Shaping a minibinder for maleylacetoacetate isomerase

Our target was maleylacetoacetate isomerase from jawed vertebrates, an enzyme of phenylalanine and tyrosine breakdown. The site lay where helices sit beside a pair of strands, with greasy side chains bordered by polar and charged ones.

The target sequence was: MQAGKPILYSYFRSSCSWRVRIALALKGIDYETVPVHLIKDGGQQFSEKFQTLNPMKQVPTLKIDGLTISQSNLSVLNEVGTEKQLSWAQKVISSGFNALEQILQSTAGKCCIGDEVSMADLCLVPQVANAERFKVNLNPYPTISRINKTLLALEAFQVSHPSRQPDTPAELRA

The starting binder, 80 residues long, was: DDDDDIDLSPEERRLLARLRREFASGTFDISKYSKSQIRDIYQLLSKLAESKNPGLRLFGIMAGTIVIVQYIFNRDDDDN

Co-folded model of the target and the binder:
């Protein structure tokens, strides 16, 4: 029964989709996942539900409380992932982590800010996964790495993880 | 000025200026906005995502993600 239940149009590898999935899981909000594959070469993004709800074919799209929120753009992910831009992407990620590691010296406990999960943690975990995808060396960031490991053990981060989504390919499932 | 390629109403321009200021200063707080204002924010950010200006597109995407996550975090099972 779909009436009244939030609906999330999600791509398993999208960092923006993951952040929304983490938030929903942390709040214990039961929702329906509608997978959207955004691979232009082999993807068919013409499902009636997706085209009606989000004609720009963007993820994530969340239907909740009578609102439709469609705010992330696939093109940002494609631009970051190109081989031509790899070294630039690595520099951007490292620069952000350099600054964050310093800030965490004064704010961190078990989490980015003390011992309670906050917005910073929801931003951190998908960004560390991006860093790993782009082969950024994380050794200079021990506080980031420690917090990421702690957060990934939490149920909300496990059930929302890209390896455990309905659209995760079988070879990538955990 | 850098939003010449999208058609924003005077109200939308004021909202954009407010959001830019709040996000730049780190003071954005979804709980200060009514549901009708939240709907206006989403409509504005959706327009920005269509801009040919990469800075406006990036702002729209980043702000939209934060708004979605904050909305979920401030959502109670019991509306006030």
């Amino acid at each position: 029964m779909q009436a009244g239940k939030p609906i999330l149009y999600s791509y398993f590898r999208s960092s923006c989709s993951w952040r929304v999935r983490i938030a929903l899981a942390l709040k214990g909000i039961d929702y329906e996942t509608v997978p959207v594959h955004l691979i232009k070469d082999g993807g068919q993004q013409f499902s009636e539900k997706f085209q009606t709800l989000n004609p720009m074919k963007q993820v994530p799209t969340l239907k909740i409380d009578g609102l439709t929120i469609s705010q992330s753009n696939l093109s940002v992910l494609n631009e970051v992932g190109t081989e031509k831009q790899l070294s630039w992407a690595q520099k951007v990620i490292s620069s952000g982590f350099n600054a964050l590691e310093q800030i965490l010296q004064s704010t961190a406990g078990k989490c980015c800010i003390g011992d309670e999960v906050s917005m910073a943690d929801l931003c951190l975990v998908p960004q560390v996964a991006n860093a790993e995808r782009f082969k950024v060396n994380l050794n200079p960031y021990p506080t980031i790495s420690r917090i990421n490991k702690t957060l990934l053990a939490l149920e909300a981060f496990q059930v929302s993880h890209p390896s455990r989504q309905p659209d995760t390919p079988a070879e990538l499932r955990a | 000025d850098d939003d010449d390629d999208i058609d924003l109403s005077p109200e939308e321009r004021r909202l954009l200026a407010r959001l830019r200021r709040e996000f730049a200063s780190g003071t954005f707080d979804i709980s200060k906005y009514s549901k009708s204002q939240i709907r206006d924010i989403y409509q504005l950010l959706s327009k920005l995502a269509e801009s040919k200006n990469p800075g406006l597109r990036l702002f729209g995407i980043m702000a939209g993600t934060i708004v979605i996550v904050q909305y979920i975090f401030n959502r109670d099972d019991d509306d006030n």

Every structure and every change in binding here was computed, and none was measured. A script chose the changes, and each variant was compared with the incumbent, the best design up to that point. The starting binder could not be placed on the target with confidence.

We began with I72Q, in the binder's third helix, where the isoleucine had no dependable contacts. Our model estimated that it diminished binding. The variant could not be placed reliably either, so contacts offered no explanation.

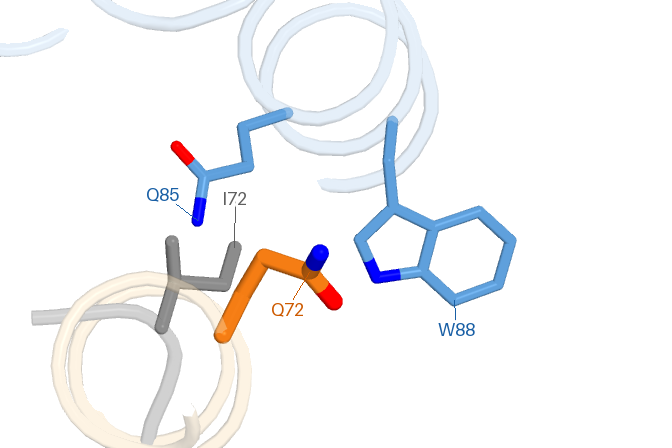
I72Q near target Q85 and W88, with the old binder laid onto the new pose, the old side chain gray, the new one orange and target residues blue. Here and below, any dashes link polar atoms that lie close in one sampled model; only those that persist from model to model count as bonds in the text.

Next came A49L, in the second helix, again with no trustworthy contacts beforehand. It was likely a wash. The pose stayed uncertain, and we kept the starting design.

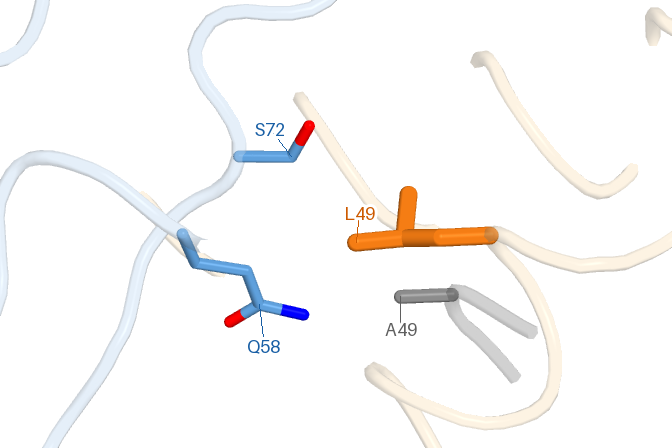
A49L with target Q58 and S72.

F73L changed a third-helix phenylalanine whose partners were equally uncertain. It likely favored complex formation, and the variant became the incumbent. A credible pose appeared, with the leucine against target A23 and its backbone hydrogen-bonded to target K27. Perhaps a smaller, branched side chain let the helix settle where a rigid ring had not.

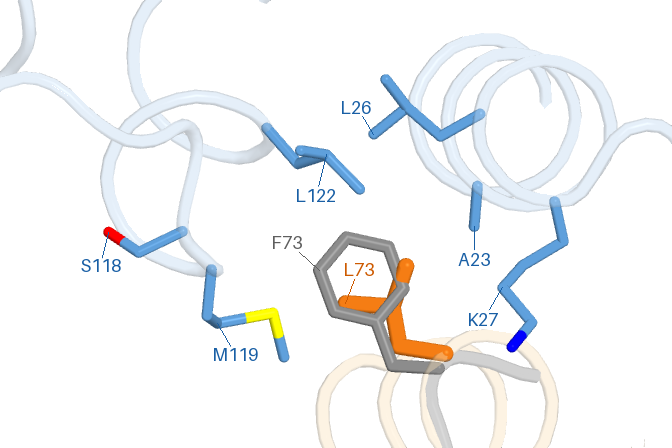
F73L with target A23, L26, K27, M119 and L122.

Y71W replaced a third-helix tyrosine that lay against target I64, D65, L67 and I69 and hydrogen-bonded to D65. The model predicted weaker binding, and the pose became uncertain again. Tryptophan is bulkier and lacks the hydroxyl, so it probably could not reproduce that combination of fit and polar contact.

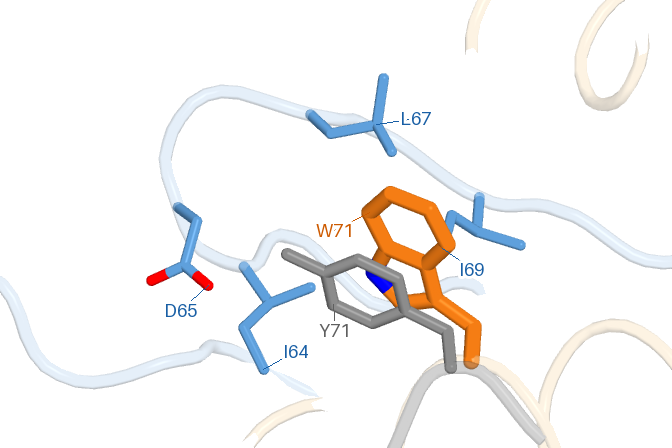
Y71W with target I64, D65, L67 and I69.

I61Q, earlier in the same helix, removed an isoleucine that rested on target L74. It was likely an improvement, and we carried it forward. The glutamine only grazed target Q71 and S72. A polar residue may suit that polar loop, although such light contact hardly explained the gain.

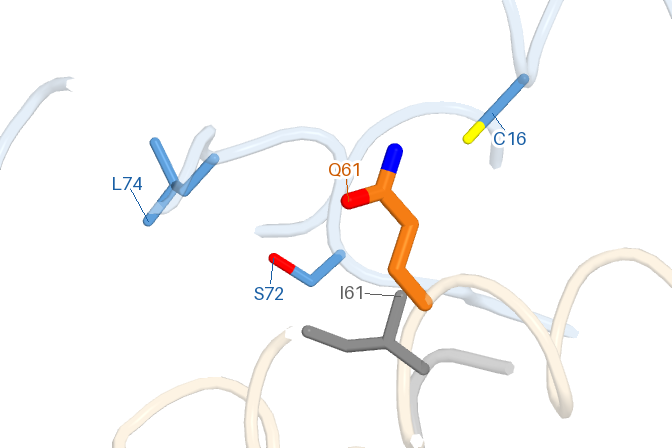
I61Q with target C16, S72 and L74.

D77Y altered the binder's tail, where the aspartate brushed target K27. It likely left complex formation unaffected, and the incumbent stayed. The tyrosine found no lasting partner, suggesting that this position contributed little.

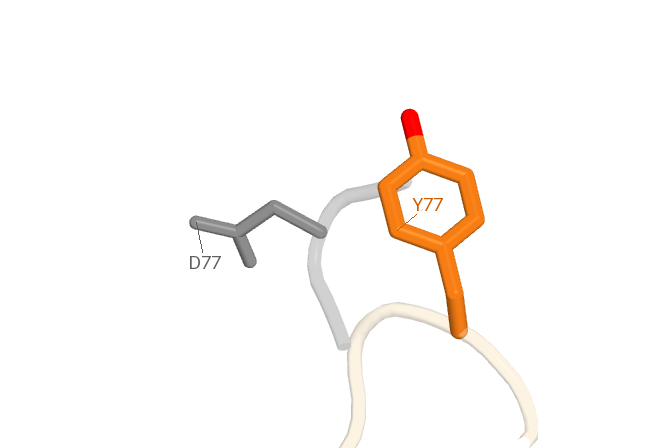
D77Y, with the old binder laid onto the new pose and no target residue close enough to draw.

We then paired R39K with D77Q. In the second helix, R39 had hydrogen-bonded to the backbone of target G66 and leaned on L67, while D77 had that faint contact with target K27. Our model estimated that binding was essentially unchanged, and neither change was kept. The lysine just reached target L67, and the glutamine held on to nothing. The arginine's hydrogen bond appeared dispensable.

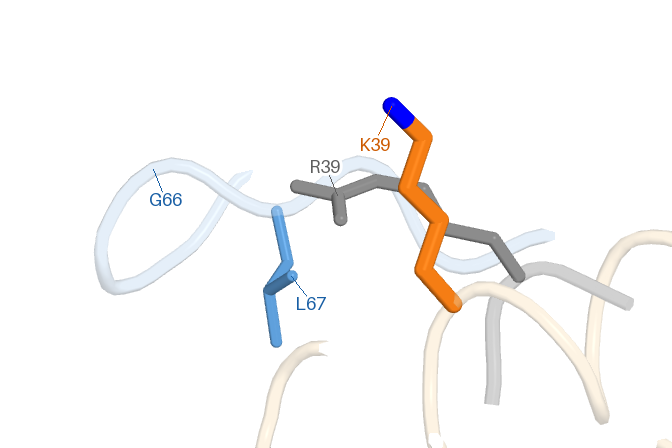
R39K with target G66 and L67.

Another variant combined Y42A and R75Y. The second-helix tyrosine had covered target I69 and S70, and the arginine in the tail had touched target I64 and formed a salt bridge with D65. The pair was likely a wash, and the incumbent stood. The alanine still touched target I69, while the new tyrosine met target I29, I64 and D65 and made a backbone hydrogen bond to K27. Binder K35 gained packing on target D65 as binder Y71 lost it. Gains and losses may have cancelled.

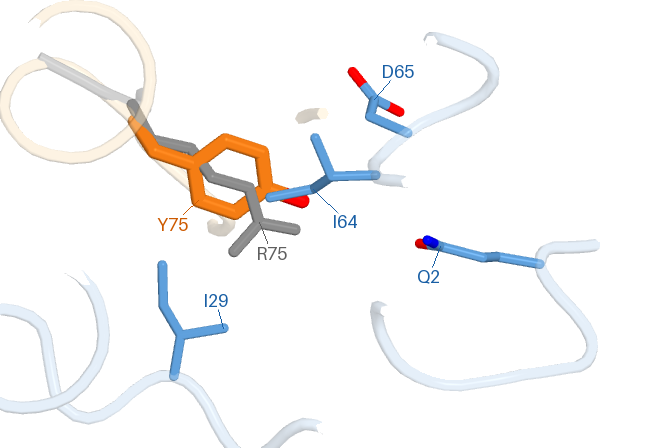
R75Y with target I29, I64 and D65.

V69L enlarged a third-helix valine that sat against target R19 and M119. It likely favored complex formation and joined the incumbent. The leucine kept the same partners, while binder L73 now reached target L122 and binder K35 packed on target D65. The extra carbon plausibly filled the space between methionine and the arginine's greasy stem.

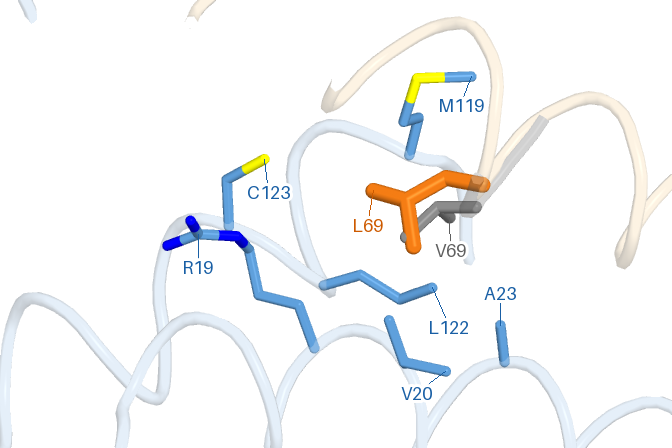
V69L with target R19, V20, A23, M119 and L122.

L73F put phenylalanine in place of the leucine, which by then touched target A23 and L122 and bonded through its backbone to K27. The model estimated diminished binding, so leucine stayed. The ring kept the hydrogen bond and target L122 but traded A23 for L26, and binder I72 picked up target K27. Both comparisons at this position suggested that leucine fitted better beside the small target alanine.

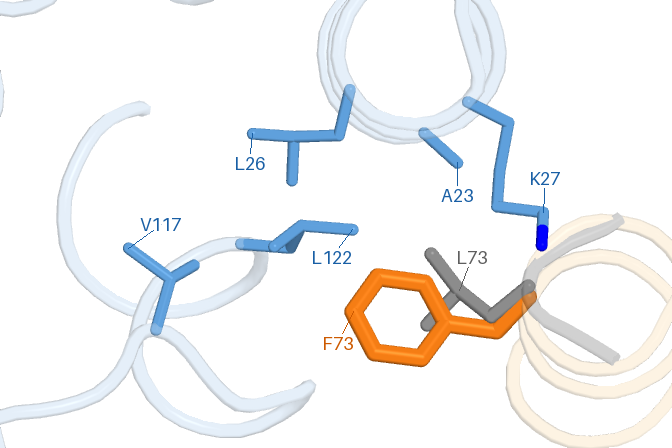
L73F with target A23, L26, K27 and L122.

K35W and L69Y came together. The second-helix lysine had hydrogen-bonded to the backbone of target D65 and lain along D65 and L67, and the leucine had rested on target R19 and M119. This was likely a major setback, and no reliable pose remained. Either ring might have been too large for its place, but we could not separate their effects.

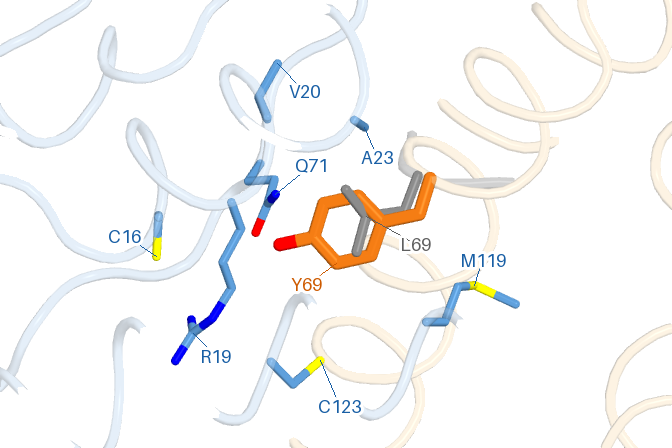
L69Y with target C16, R19, V20, A23 and M119.

We next combined D1S, at a terminus with no persistent target contact, and T65Q, where the third-helix threonine hydrogen-bonded to target Q71. The pair likely favored complex formation, and both were kept. The serine remained free. The glutamine packed against target C16, R19 and Q71, hydrogen-bonding to the backbone of C16 and to R19 and Q71. Binder Q61 gained a bond to the backbone of target L74, while binder K35 and I38 lost packing on target D65 and L67, respectively. Glutamine's longer reach was the plausible cause, though it was never tested alone.

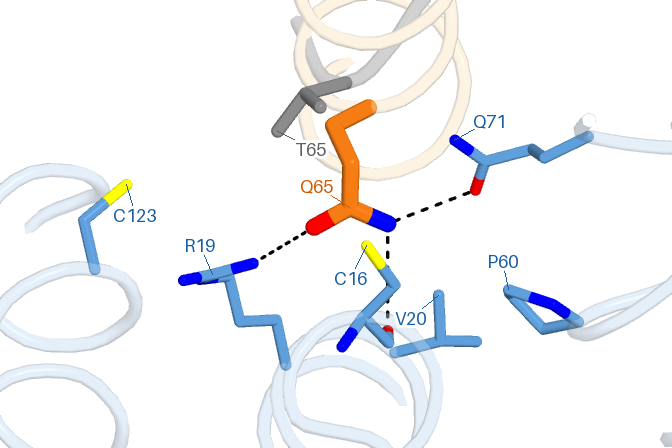
T65Q with target C16, R19, V20, P60 and Q71.

G64A added a methyl group in the third helix, where glycine had only skimmed target Q71. Our model estimated no real change in binding, and the incumbent remained. The alanine did settle on target Q71, binder Y42 hydrogen-bonded to target S70, and binder I66 met target M119. New contacts alone were evidently no guarantee of progress.

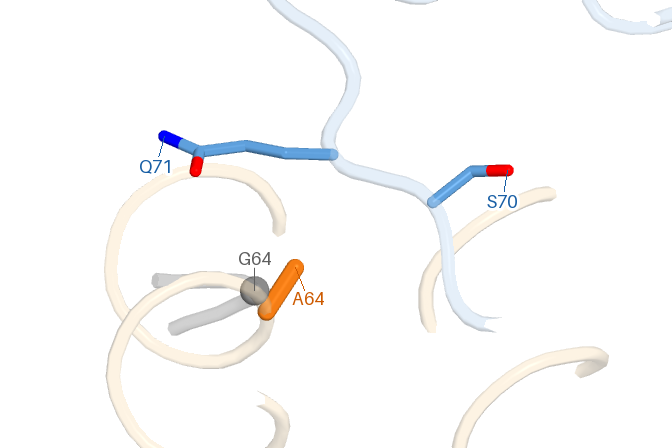
G64A with target S70 and Q71.

Y42A and G64A were then made together, at a tyrosine resting on target I69 and the glycine skimming target Q71. The combination was likely an improvement and became the incumbent. The alanines packed on those same partners. Binder I66, V67 and I72 gained target M119, I69 and K27, respectively, while binder Q61 lost its bond to target L74 and binder R75 its packing on target D65. Since G64A alone had been neutral, removing the ring seemed to help in this setting, perhaps by letting the third helix reseat. Y42A had brought no net gain beside R75Y, so the benefit may have depended on context.

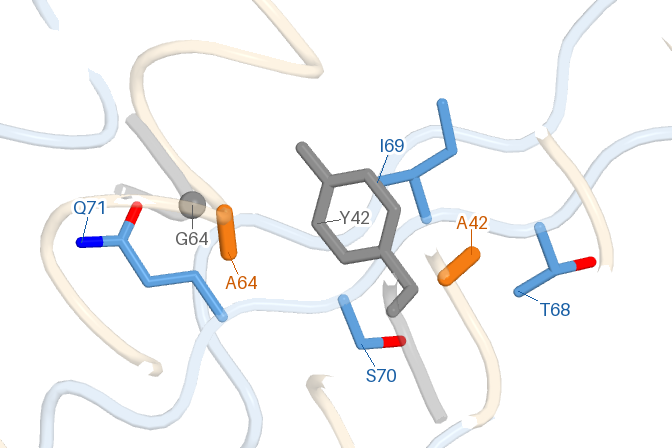
Y42A and G64A with target T68, I69, S70 and Q71.

A64I was paired with I72M. The alanine had touched target Q71, and the isoleucine had nestled among target A23, L24, K27 and L62. The pair likely disfavored complex formation strongly and was dropped. The new isoleucine added target I69, and the methionine exchanged target K27 for I29 and I64. Binder S46 bonded to the backbone of target S70 and binder R75 reached target I29, but binder V67 lost target I69 and binder L73 lost target A23. Added bulk or length may have displaced the helix, though neither change could be blamed individually.

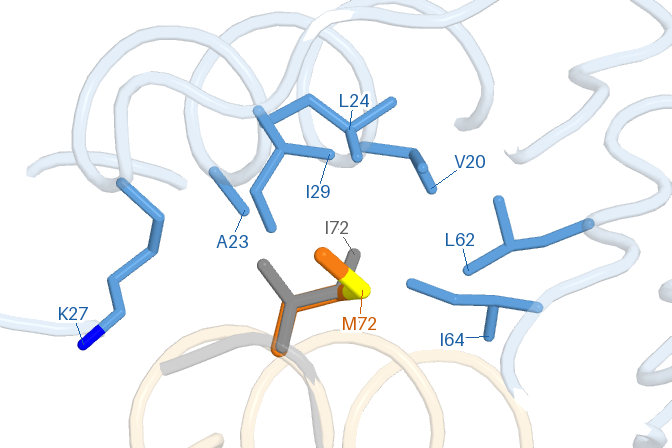
I72M with target V20, A23, L24, K27, I29, L62 and I64.

The best design overall carried D1S, Y42A, I61Q, G64A, T65Q, V69L and F73L. It was predicted to bind far better than the start, with a confidently modelled interface.

Its sequence was: SDDDDIDLSPEERRLLARLRREFASGTFDISKYSKSQIRDIAQLLSKLAESKNPGLRLFGQMAAQIVILQYILNRDDDDN

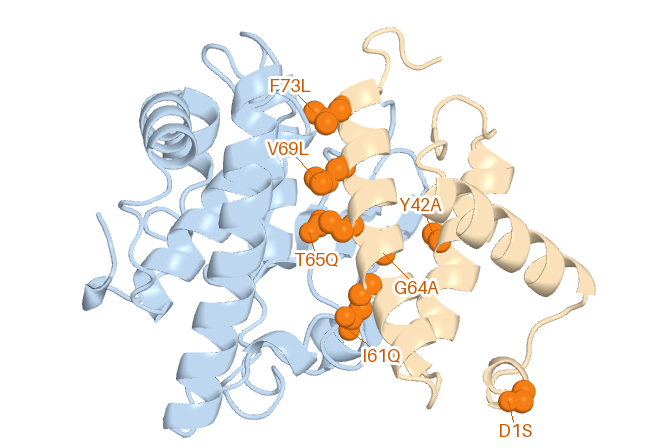
The whole final complex, with the target pale blue, the binder pale orange and side chains that differ from the start as orange spheres.

So what did this target want? The predictions favored a helix with a medium-sized aliphatic face: binder I68, L69, I72 and L73 over target V20, A23, L24, L62 and M119. They favored glutamines at binder 61 and 65, facing the polar patch of target C16, R19, Q71 and S72, and tyrosine at binder 71, bonding to target D65. Binder K35, R39 and R75 lined that edge, though the arginines seemed replaceable, and alanines suited binder 42 and 64 together. The predictions argued against phenylalanine at binder 73, tryptophan at 71 and glutamine at 72, and against the bulkier pairs K35W with L69Y and A64I with I72M.